Fitting an antibody to the helices of an ACT domain

How does an antibody grip a surface made largely of small side chains, with a few charges scattered among them? That is the problem posed by this site on an ACT domain-containing protein from Nocardioides. Its helices offer alanines, threonines and some larger nonpolar groups, alongside arginine, lysine and glutamate. Every structure and binding effect here is inferred by computation, not observed.

The target sequence: MTDQLPETLLITLSGKDRPGVTSTIFATLSRAGVEVVDIEQIVLRGRLILGVLVTAPRDWKKLSAAVVETAQALDMTVDVERGVGDNRSRAVAAPT

The starting antibody Fv: VH: QVQLQQSGAELVRPGTSVKMSCKAAGYNFAYSAMGWIKQRPGHGLEWIGDIIPILGKTNYNEKFKVKATLTADTSSVTAYMQLSSLTSEDSAIYYCTRLFLEFLAYWGQGTLVTVSA VL: DIVMTQSPSSLAMSVGQKVTLSCKSSQSSELAKIYIQLFAWYQQKPGQSPKMLVYFISKRFSGVPDRFIGSGSGTDFTLTISSVQAEDLADYFCQQKFKVLFTFGAGTKLELK

Positions are numbered sequentially along each chain. Each mutant is built on the running best and compared with it.

Problem. What is the expected affinity change for heavy-chain G to D at position 56?

Solution. An increase is predicted. Neither residue makes steady contact with the target from this CDR-H2 position, though elsewhere light-chain Q37 gains contact with target P19. Aspartate may restrain a loop that glycine leaves flexible, but its contacts do not explain the gain. This mutant becomes the running best.

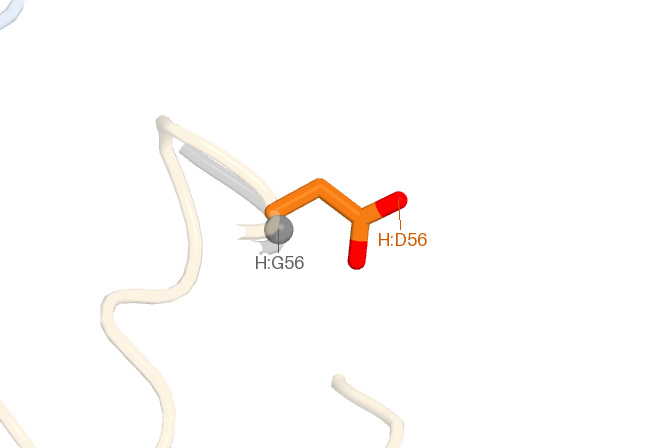
Heavy-chain G56D, with the old side chain gray and the new orange; target residues, blue in these close-ups, are too distant to appear. Here and below, any dashes link polar atoms that lie close in one sampled model; the text follows the consensus of the predictions, so the two can differ.

Problem. Is binding enhanced by heavy-chain E to M at position 102 with light-chain Q to L at position 37?

Solution. No, predicted binding is greatly diminished, and the mutant has no reliable docking. In CDR-H3, E102 rests against target T24, A27 and T28, hydrogen-bonds to T28 and forms a salt bridge with R31. Methionine cannot reproduce that polar chemistry, which is a likely cause. But Q37, in CDR-L1, touches target P19 and G20, so its replacement may contribute.

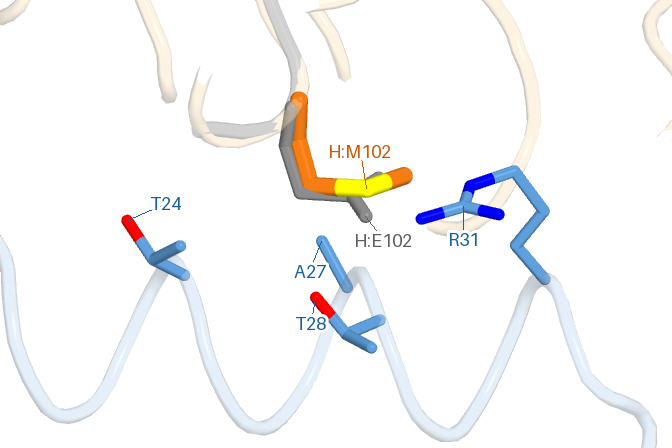
Heavy-chain E102M on the earlier pose, with target T24, A27, T28 and R31.

Problem. Does light-chain I to R at position 36 compromise recognition of the target?

Solution. No, predicted recognition is essentially unaffected. Neither side chain steadily touches the target from this CDR-L1 position, which probably explains why even a new charge is tolerated. The running best keeps I36.

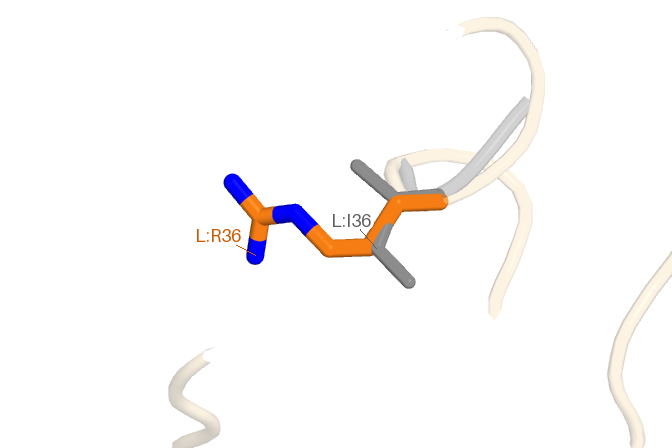
Light-chain I36R, with no target residue near enough to draw.

Problem. True or false: with heavy-chain L to S at position 55 and light-chain L to K at position 38, the binder no longer binds as well as the running best.

Solution. True, it is predicted to bind far less well. L55 in CDR-H2 lies against target K62 and L63, and L38 in CDR-L1 against target S23. Serine offers much less nonpolar surface, while lysine brings a charge that is costly to bury. Either could explain why no convincing complex emerges.

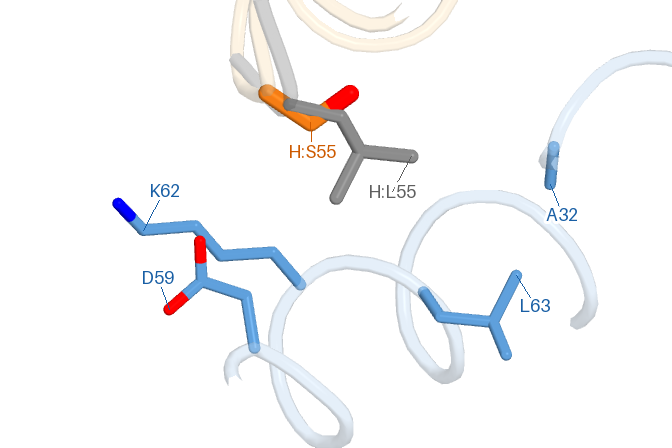
Heavy-chain L55S on the earlier pose, with target A32, D59, K62 and L63.

Problem. What is the expected affinity change for heavy-chain Y to H at position 31 with heavy-chain I to M at position 54?

Solution. A large predicted decrease, leaving the binding mode uncertain. Y31 in CDR-H1 covers target K62, A65 and A66, and I54 in CDR-H2 also meets K62. A smaller, more polar ring and a more flexible chain may fit this patch poorly, but their effects cannot be separated.

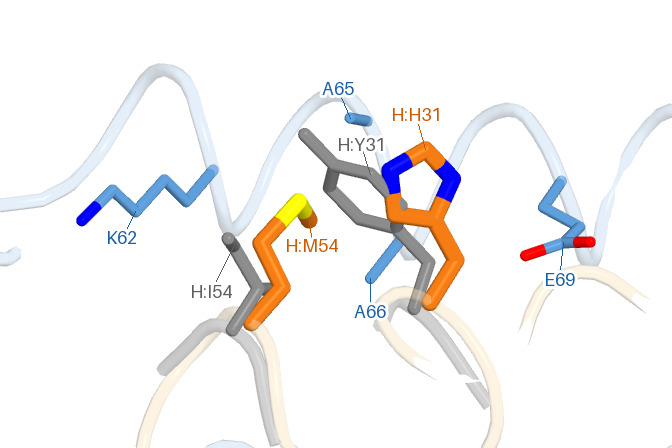
Heavy-chain Y31H and I54M on the earlier pose, with target K62, A65, A66 and E69.

Problem. Is binding enhanced by heavy-chain Y to D at position 31 with light-chain Y to L at position 35?

Solution. No, modelled binding is sharply diminished, with no dependable placement on the target. The mutant removes the ring over target A65 and A66, and also the CDR-L1 ring against target F26 and A27. Flat aromatic faces cover small helical side chains well, and aspartate and leucine probably make poor substitutes.

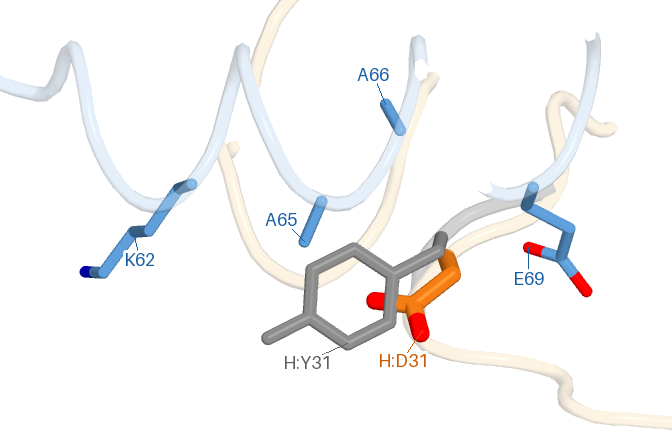
Heavy-chain Y31D on the earlier pose, with target K62, A65, A66 and E69.

Problem. Does heavy-chain N to R at position 59 compromise recognition?

Solution. Yes, predicted recognition is severely compromised. N59 in CDR-H2 sits against target R31 and hydrogen-bonds to its backbone. Arginine is longer and brings positive charge beside another arginine, so crowding and repulsion are plausible reasons why the docking becomes unreliable. Here one change suffices for the whole loss.

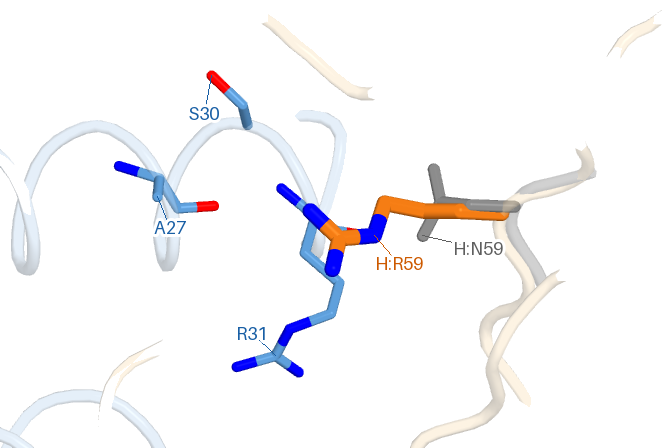
Heavy-chain N59R on the earlier pose, with target A27, S30 and R31.

Problem. True or false: with heavy-chain N to D at position 28 and heavy-chain D to S at position 50, the binder no longer binds as well as the running best.

Solution. True, computed binding is much weaker, and no clear arrangement is found. N28 in CDR-H1 only grazes target E69, while D50 in CDR-H2 lies against target R31. The pair puts a negative charge near a glutamate and removes one beside an arginine. Either may hurt.

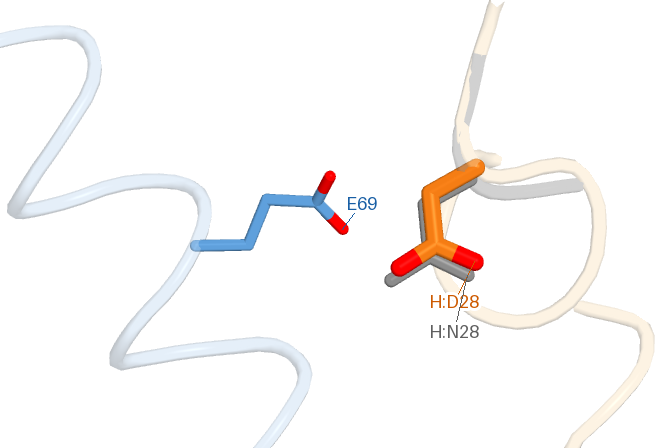
Heavy-chain N28D on the earlier pose, with target E69.

Problem. What is the expected affinity change for heavy-chain S to A at position 32 with heavy-chain L to N at position 101?

Solution. A steep predicted decrease, without a trustworthy complex. S32 in CDR-H1 merely brushes target E69, whereas L101 in CDR-H3 nestles against target A73 and L74. A polar amide suits that nonpolar patch badly, making it the likelier culprit, though it is not tested alone.

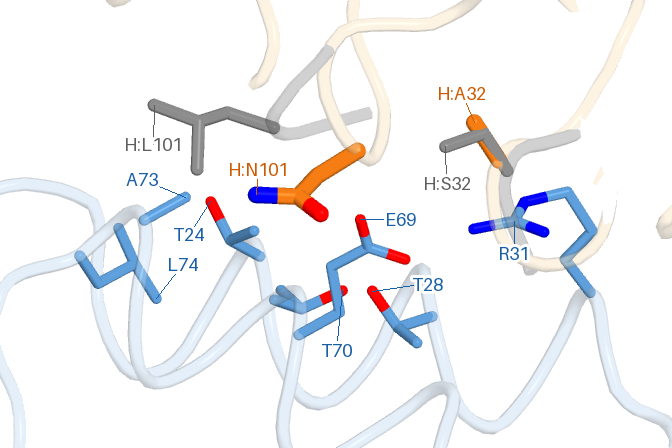
Heavy-chain L101N and S32A on the earlier pose, with target residues including E69, A73 and L74.

Problem. Is binding enhanced by heavy-chain I to T at position 54 with heavy-chain L to A at position 99?

Solution. No, predicted binding is heavily diminished, and the docking is again uncertain. I54 meets target K62, and L99 in CDR-H3 meets target R31. Lysine and arginine have hydrocarbon stems that nonpolar groups can cover, and these smaller replacements may leave them exposed.

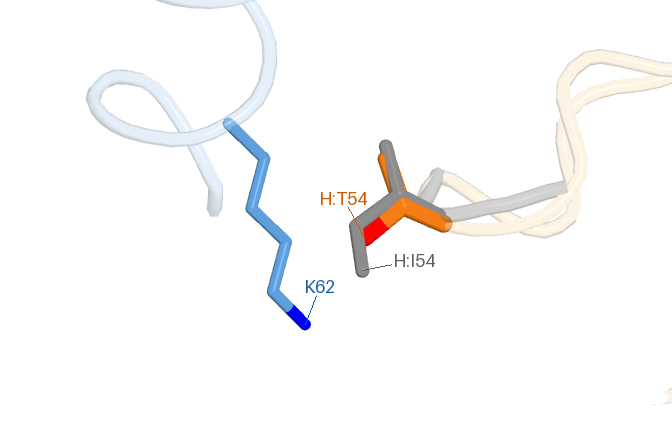
Heavy-chain I54T on the earlier pose, with target K62.

Problem. Does heavy-chain I to E at position 54 with light-chain I to V at position 34 compromise recognition?

Solution. Yes, modelled recognition is badly compromised, with no settled binding mode. Glutamate might pair with target K62, but sacrifices the nonpolar surface isoleucine lays against it. In CDR-L1, I34 touches target F26 and makes a backbone hydrogen bond to S23, and the shorter valine could loosen that fit.

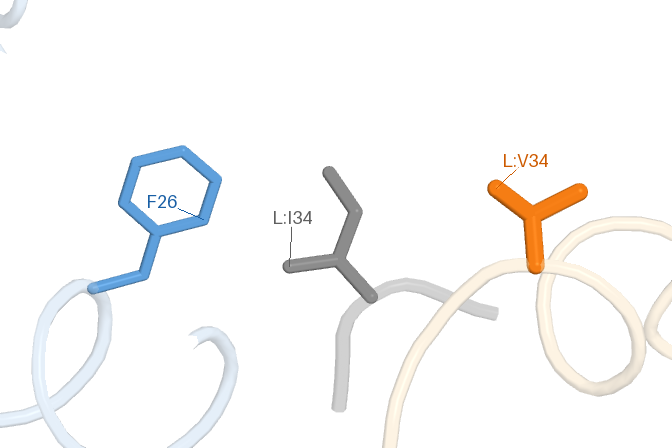
Light-chain I34V on the earlier pose, with target F26.

Problem. True or false: with heavy-chain L to G at position 55 and heavy-chain L to I at position 101, the binder no longer binds as well as the running best.

Solution. True, it is expected to bind far less well, and cannot be placed with confidence. Glycine removes the side chain that meets target K62 and L63. Isoleucine stays nonpolar but branches nearer the backbone, which may spoil the fit against target A73 and L74. Neither change is isolated.

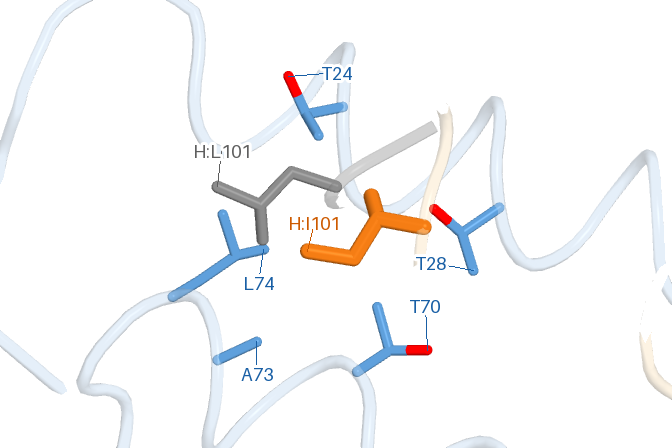
Heavy-chain L101I, with target T24, T28, T70, A73 and L74.

Problem. What is the expected affinity change for heavy-chain N to A at position 28 with heavy-chain Y to R at position 31?

Solution. A large predicted decrease, with no credible docking. N28 has only a glancing contact with target E69 to lose. Replacing Y31 removes the ring from target A65 and A66 and brings positive charge near K62. The missing ring would also fit the earlier histidine and aspartate results, although each involves a second change.

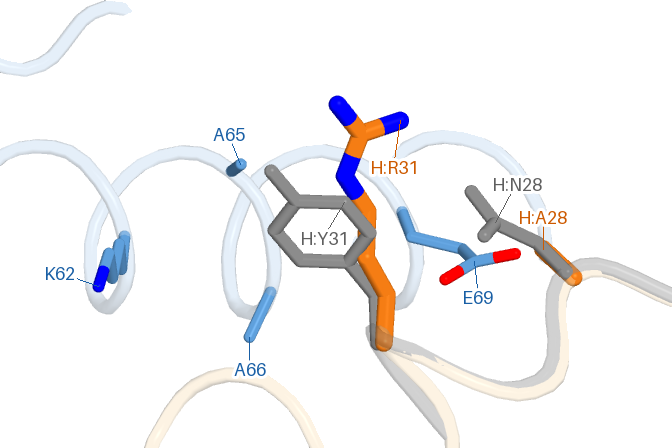
Heavy-chain Y31R and N28A on the earlier pose, with target K62, A65, A66 and E69.

Problem. Is binding enhanced by heavy-chain F to H at position 100 with light-chain K to Q at position 97?

Solution. Yes, predicted binding is enhanced. In CDR-H3, both F100 and H100 only skim target A73. In CDR-L3, K97 holds a positive charge close to target R31, whereas neutral Q97 lightly touches A27 and R31. Light-chain V100 gains a backbone hydrogen bond to R31, light-chain F102 now rests against that arginine, and heavy-chain L55 reaches target A32. Relief of repulsion is a plausible reason, but histidine may contribute. Both changes enter the running best.

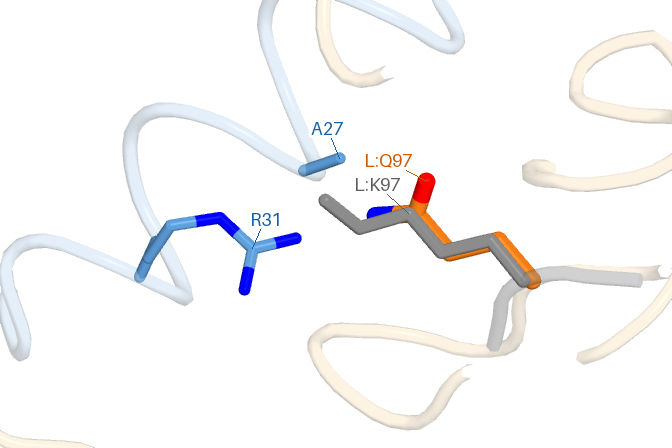
Light-chain K97Q, with target A27 and R31.

Problem. Does heavy-chain I to V at position 54 compromise recognition?

Solution. No, predicted recognition is about the same. Valine, still branched and nonpolar, keeps the contact with target K62. Heavy-chain Y31 gains contact with K62 and heavy-chain N28 hydrogen-bonds to target E69, without a clear net benefit. The running best keeps I54.

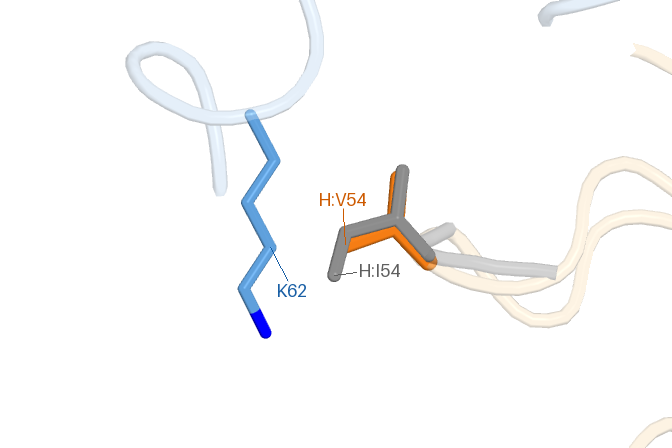
Heavy-chain I54V, with target K62.

The best design overall carries heavy-chain G56D and F100H with light-chain K97Q. It has a confidently modelled interface and is predicted to bind far better than the start.

Its sequence: VH: QVQLQQSGAELVRPGTSVKMSCKAAGYNFAYSAMGWIKQRPGHGLEWIGDIIPILDKTNYNEKFKVKATLTADTSSVTAYMQLSSLTSEDSAIYYCTRLHLEFLAYWGQGTLVTVSA VL: DIVMTQSPSSLAMSVGQKVTLSCKSSQSSELAKIYIQLFAWYQQKPGQSPKMLVYFISKRFSGVPDRFIGSGSGTDFTLTISSVQAEDLADYFCQQQFKVLFTFGAGTKLELK

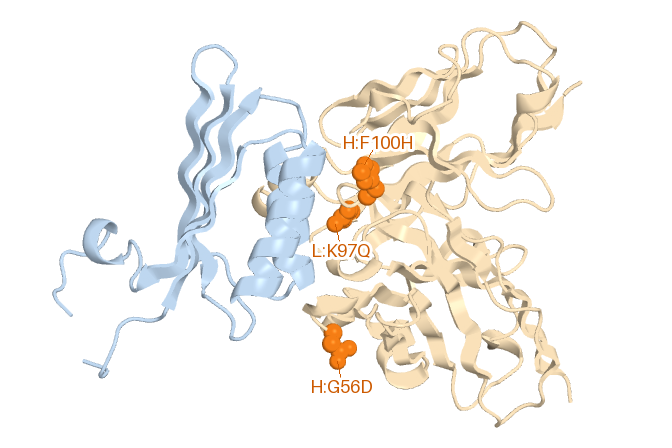
The whole final complex, target pale blue and binder pale orange, with side chains that differ from the start as orange spheres.

What does this target want? The predictions favor surrounding its R31 with acidic and neutral partners: heavy-chain D50 and E102 for salt bridges, heavy-chain N59 and light-chain V100 for backbone hydrogen bonds, and heavy-chain L99 and light-chain F102 for nonpolar cover. They favor keeping positive charge away from it, as at heavy-chain 59 and probably light-chain 97.

Around that center, they favor aromatic rings at heavy-chain 31 and light-chain 35, leucine at heavy-chain 55 and 101, isoleucine or valine at heavy-chain 54, and retaining light-chain I34 and L38. Making these positions polar or charged, or trimming them deeply, appears costly, though that evidence comes from paired changes.